Q: The target is a peptidylprolyl isomerase: MGVNVEVLSPGDGQTYPKTGQTVVVHYTGTLANGKKFDSSRDRGVPFKFKIGKGEVIKGWDQGVAQMCVGERARLTCPPEVAYGPRGHPGVIPPNATLIFDVELLKVE

The starting minibinder is: QKEEEEEEKRLKKQYKQAYREYRKLKGGRRGSKLSAKEYEYLVKRFREEFGLNPLFAYILLNYFEEEERRQ

Folding the sequences together gives this model.
């Protein structure tokens, strides 16, 4: 039971991030009920992180590693690769599956 | 379990206090939109002071901003 990656729009098919590289994404996160809880697109500034280093939830470290540059994908992150049985009450519910629409913009 | 819930409650209060302190220094209306630069500053503070990963820090700030806007 891990992250599910559903391709929404294909990327270049060639440029995949490697552990330790900085990746640049846009994302929109929703709860299973469709409620948006965050979006870099609303801020107008892409989000950057070092992949495979625990800077994000496990579902992102695993899921974005499967994407190539230009790809847009839906990452479905069950609680085991997100925020677990406790969540962060009031912010992320307990046992939450989080759905992220992620676009991999580039690898730096 | 009970100890973990109390610790999360305490941490959430600390995060919210840090956010409110920044909003006081900024001035302006409650719930006004933070700029991208202001988000980056608070994310850095959350990471340095509280050890939050950067993704959760953005999620938390968006939550606080929306909560204030609703009120």

A: All structures and binding outcomes here are computed predictions, not laboratory measurements.

Q: What does mutating the binder with E8Q/F56I/L60N do?

A: The modelled interaction gets much weaker. Originally, E8 forms a salt bridge with target R86, F56 rests against target Y83 and H88, and L60 grazes target V91. The candidate has no reliable placement, so its new contacts are unknown.

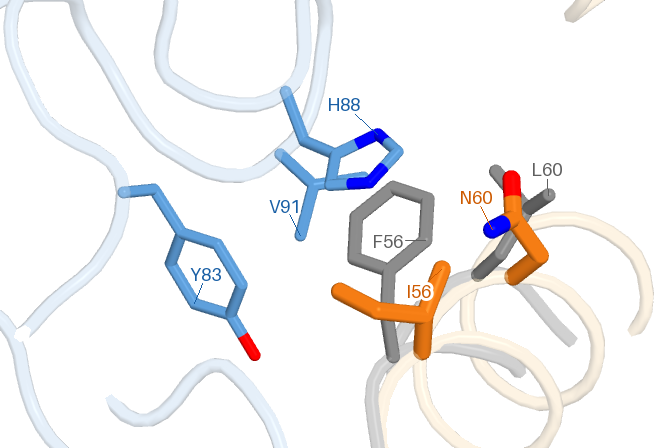
F56I/L60N near target Y83, H88 and V91, with old side chains gray, new ones orange and target residues blue. Throughout, dashed lines are the polar contacts of just the one model drawn; some don't hold up in repeat predictions, and the text doesn't count them.

Q: And E4L/L11E/F56Y?

A: This is predicted to stabilize the complex and becomes the best design so far. Position 4 gives up its salt bridge to target R86, but E11 and the unchanged E7 now pair with that arginine. E11 also meets target H88, while Y56 keeps the phenylalanine's contacts. Better-placed negative charge may explain the gain.

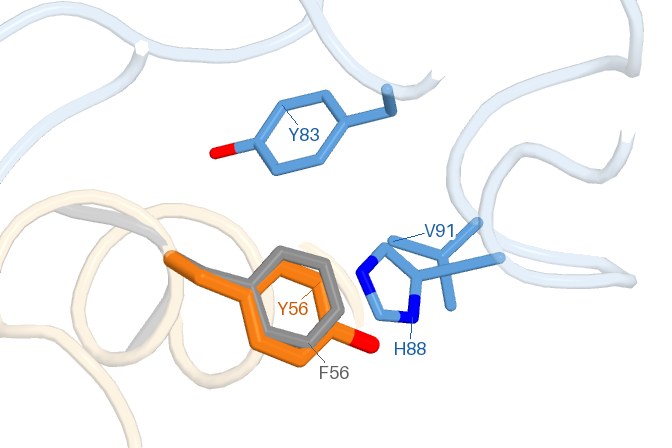
F56Y beside target Y83, H88 and V91.

Q: Building on that, what about P54K/L55V/Y58D?

A: It is predicted to be very harmful, leaving no dependable pose. All three original residues touch target F47, and L55 also reaches target Y27, V56 and W60. A shorter valine and a charged aspartate plausibly suit this largely aromatic surface poorly.

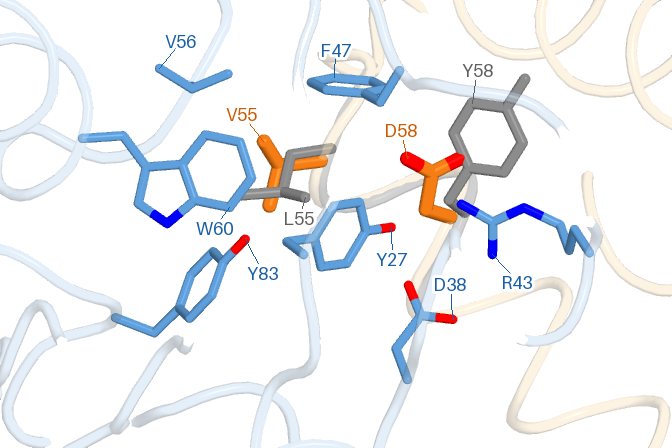
L55V/Y58D overlaid on the earlier pose, near target Y27, R43, F47 and W60.

Q: How does E11L/L25E/Y63N fare?

A: The complex is predicted to be greatly destabilized, and its arrangement becomes uncertain. Leucine cannot keep E11's salt bridge to target R86, and asparagine lacks the ring Y63 lays against target G90 and V91. L25 has no consistent contact to lose.

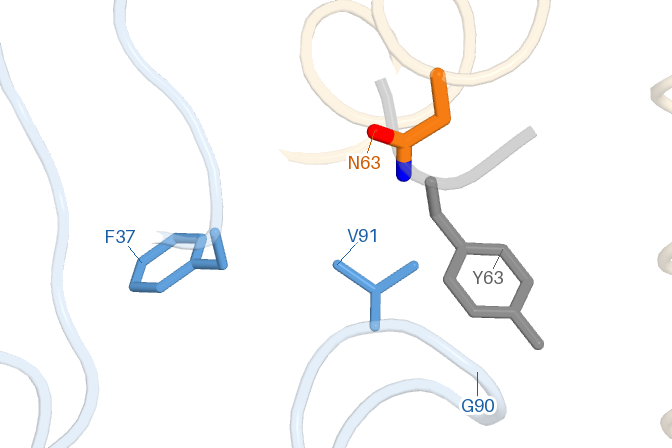
Y63N with target F37, G90 and V91.

Q: What happens with Y39A/L55Y/Y56H?

A: The modelled interaction weakens sharply, and the binder cannot be placed reliably. Alanine removes the ring that meets target R43. Tyrosine may crowd L55's pocket, and histidine may cover target Y83 and H88 less well, but these effects cannot be separated.

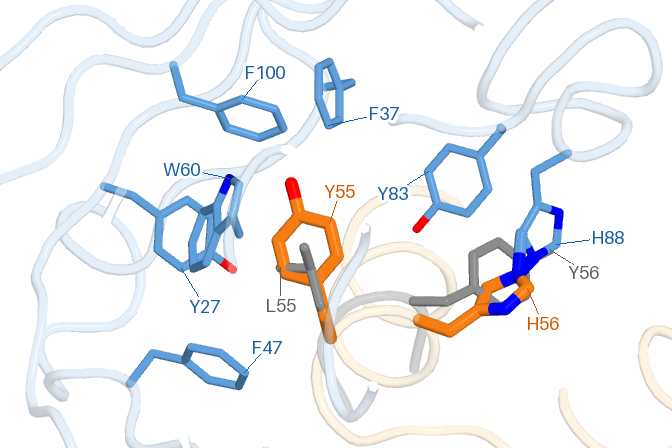
L55Y/Y56H among target Y27, W60, Y83 and H88.

Q: And E8R/E11Q/P54E?

A: These mutations are predicted to be highly harmful. Positions 8 and 11 lose their salt bridges to target R86, although Q11 hydrogen-bonds to the backbone of target G87. E54 still touches target F47 but loses proline's contact with target E55, perhaps because like charges repel.

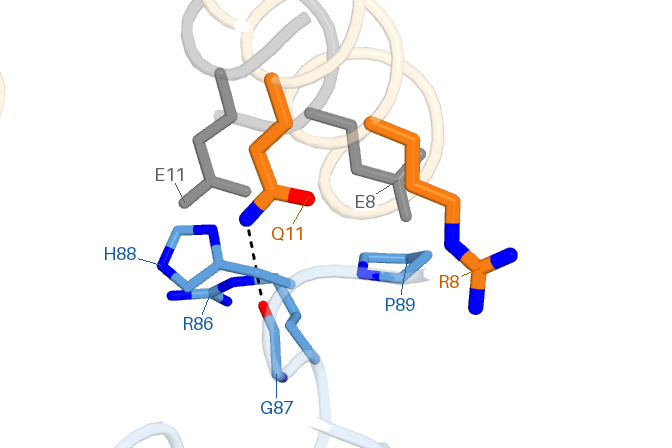
E8R/E11Q beside target R86, G87, H88 and P89.

Q: What does A36L/E40K/Y56E do?

A: It is predicted to destabilize the complex severely. L36 settles against target V45, while position 40 loses its faint contact there. E56 retains target Y83 but not H88, suggesting that a charged, flexible side chain is a poor substitute for the ring.

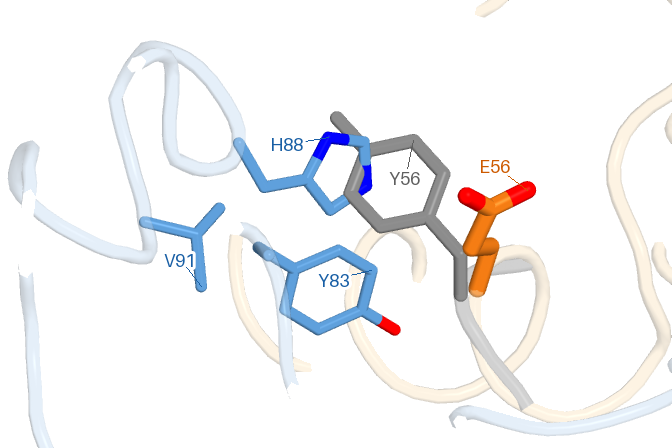
Y56E near target Y83, H88 and V91.

Q: How about E3F/N53D/P54K?

A: The modelled interaction gets stronger, making this the best design so far. Position 53 trades target E55 for target V56 and Y83, hydrogen-bonding to the latter. K54 keeps target F47 and hydrogen-bonds to the backbones of target K48 and E55. Binder L55 now also reaches target I57 and F100, suggesting better seating in the pocket. F3 makes no lasting contact.

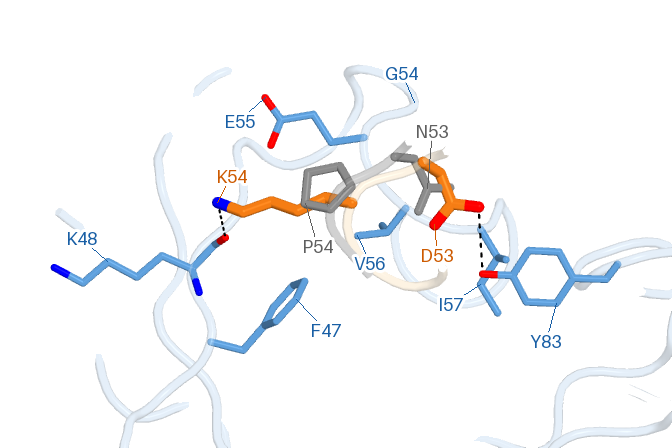
N53D/P54K with target F47, K48, E55, V56 and Y83.

Q: From there, what does S32E/F46I/D53N give?

A: A much weaker modelled interaction. N53 touches target E55 and V56 but loses the hydrogen bond to target Y83, as does the backbone of binder Y56. Aspartate may be the better acceptor here. Positions 32 and 46 stay off the target, though they could affect the binder's fold.

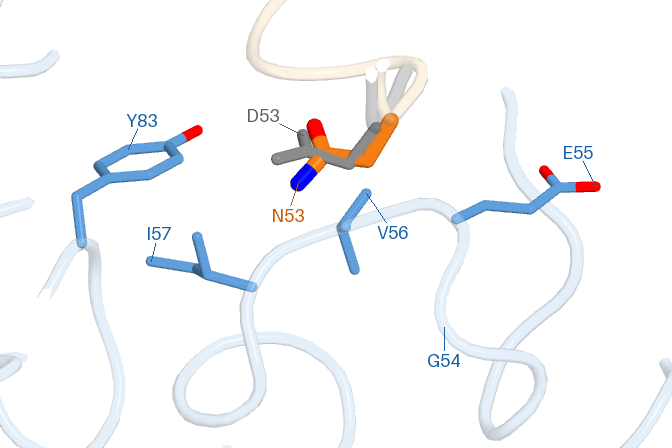
D53N beside target E55, V56 and Y83.

Q: And L55A/I59M/Y63W?

A: This candidate is predicted to be very harmful, with no trustworthy pose. Alanine probably underfills the hydrophobic pocket around target W60 and F100. However, I59's fit against target F37, D38 and I92 and Y63's against target G90 and V91 are also at stake.

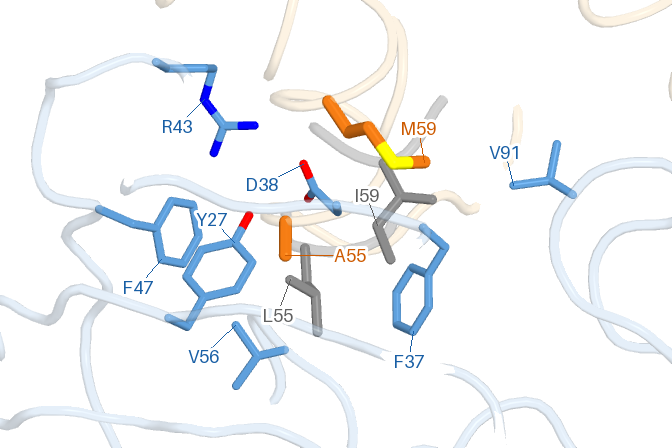
L55A/I59M among target Y27, F37, D38 and V56.

Q: What comes of R47H/D53V/Y58Q?

A: The modelled interaction gets weaker. H47 only brushes target E55, where arginine forms a salt bridge. V53 keeps target V56 but loses Y83, and Q58 keeps target F47 but loses R43. A new hydrogen bond from binder Y39 to target R43 apparently does not compensate.

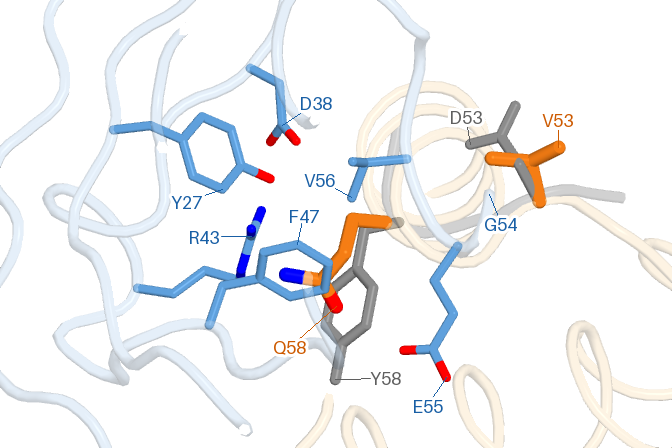
D53V/Y58Q near target R43, F47, E55 and V56.

Q: How does E7Q/K54R/Y63F compare?

A: It is predicted to be harmless but no better, so it is not kept. Q7 replaces the salt bridge to target R86 with a hydrogen bond, and R54 preserves lysine's contacts. F63 stays against target V91 without bonding to the backbone of target G90, suggesting the ring matters more than its hydroxyl.

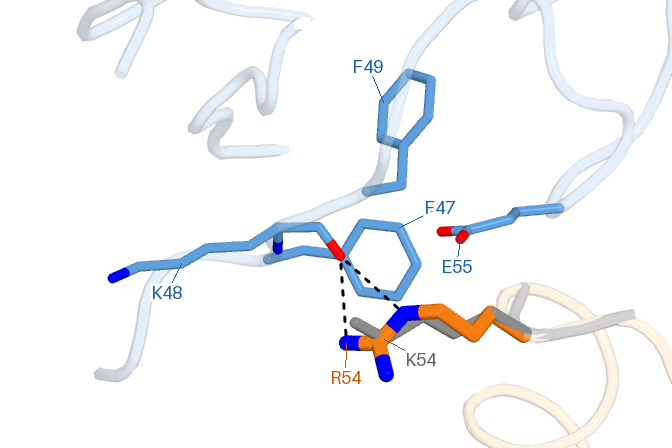
K54R with target F47, K48, F49 and E55.

Q: What about E7V/E8D/Y56V?

A: The prediction is a strongly destabilized complex. V7 cannot form the salt bridge to target R86, and position 8 is disengaged either way. Valine at 56 still meets target Y83 and H88 but no longer reaches target V91 and I92, probably because it is too short. Its backbone hydrogen bond to target Y83 also disappears.

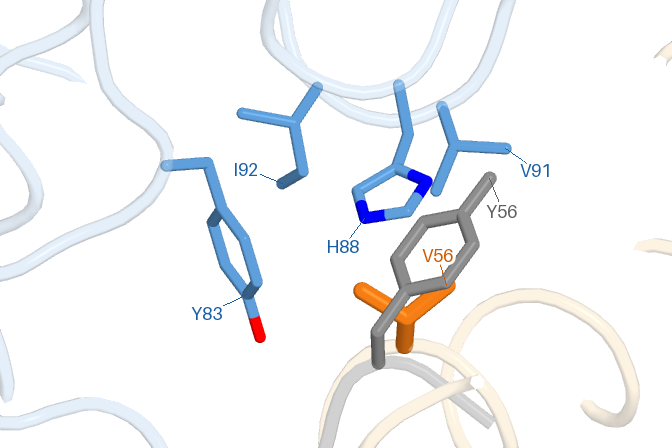
Y56V beside target Y83, H88, V91 and I92.

Q: And E7K/D53W/Y63L?

A: The modelled interaction becomes far weaker, with no clear binding arrangement. Lysine may repel target R86, tryptophan may be too bulky for D53's place by target V56 and Y83, and leucine removes the ring beside target V91.

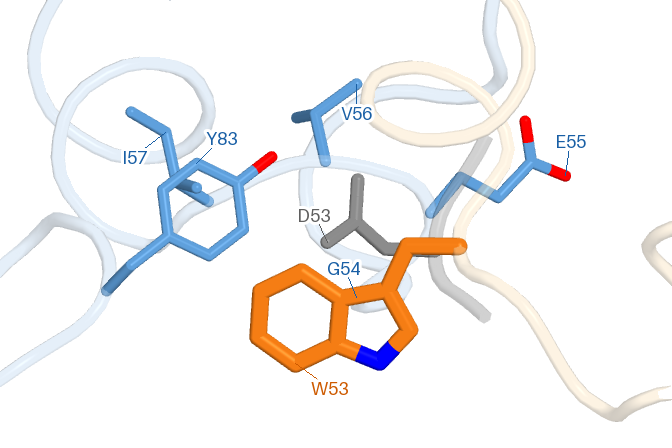
D53W near target E55, V56, I57 and Y83.

Q: What is the effect of E7Q/E8Y/K54I?

A: It is predicted to be very harmful. Y8 gains a hydrogen bond to the backbone of target R86, but Q7 hardly reaches that residue. I54 loses the bond to target K48's backbone, and binder E11 leaves target H88. Since E7Q is tolerated in an earlier candidate, the other mutations seem likelier causes.

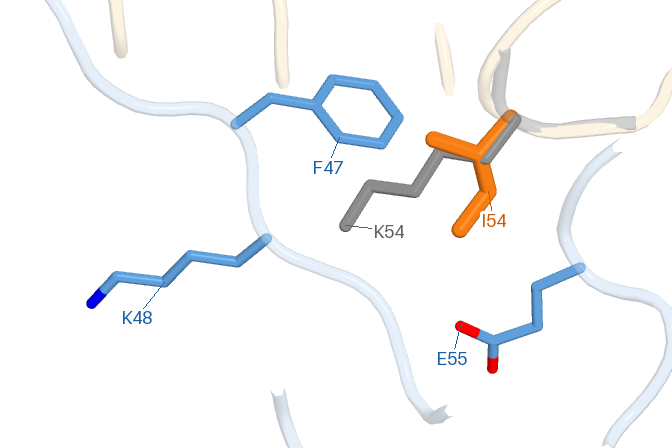
K54I with target F47, K48 and E55.

Q: How does Y15K/S32E/Y56F turn out?

A: The modelled interaction is essentially unchanged, and the mutations are not kept. Position 15 swaps a glancing contact with target V91 for a hydrogen bond to target P89's backbone. F56 retains tyrosine's contacts, including the backbone-mediated bond to target Y83, so the hydroxyl looks dispensable.

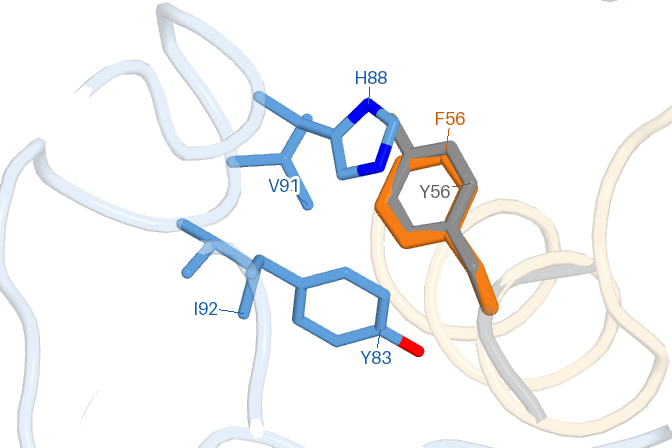
Y56F beside target Y83, H88, V91 and I92.

Q: Which design is best overall?

A: The one combining E4L/L11E/F56Y with E3F/N53D/P54K. Its interface is confidently predicted, and its modelled interaction is much stronger than the starting design's: QKFLEEEEKREKKQYKQAYREYRKLKGGRRGSKLSAKEYEYLVKRFREEFGLDKLYAYILLNYFEEEERRQ

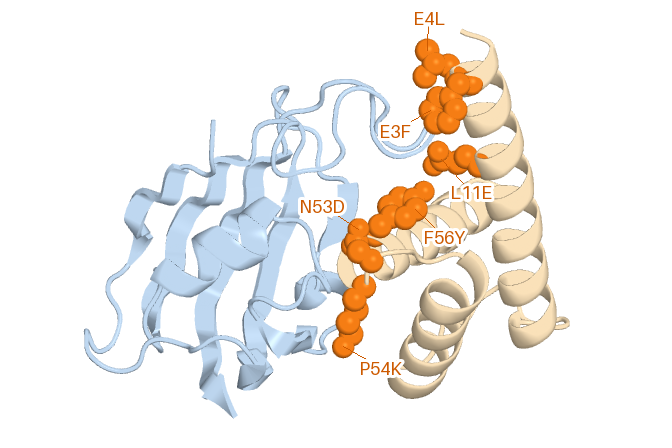
The final complex, with the target pale blue, the binder pale orange and side chains changed from the start as orange spheres.

Q: What does this target want from a binder?

A: Because the mutations come in groups, individual preferences are inferences. The predictions favor a hydrophobic center on the binder's third helix: leucine at 55 in the pocket of target Y27, V56, I57, W60 and F100, with I59 against target F37. Aromatic rings flank it, with tyrosine or phenylalanine at 56 and 63 along the target's Y83 to I92 loop, and Y58 against target R43 and F47.

Around that center, they favor polar partners: E7 and E11 facing target R86, R47 pairing with target E55, D53 bonding to target Y83, and lysine or arginine at 54 reaching target K48's backbone. Glutamine can be tolerated at 7.

They disfavor candidates that shrink or enlarge L55, put small or charged residues in place of the flanking rings, replace D53, make position 54 acidic or hydrophobic, or turn positive charge toward target R86.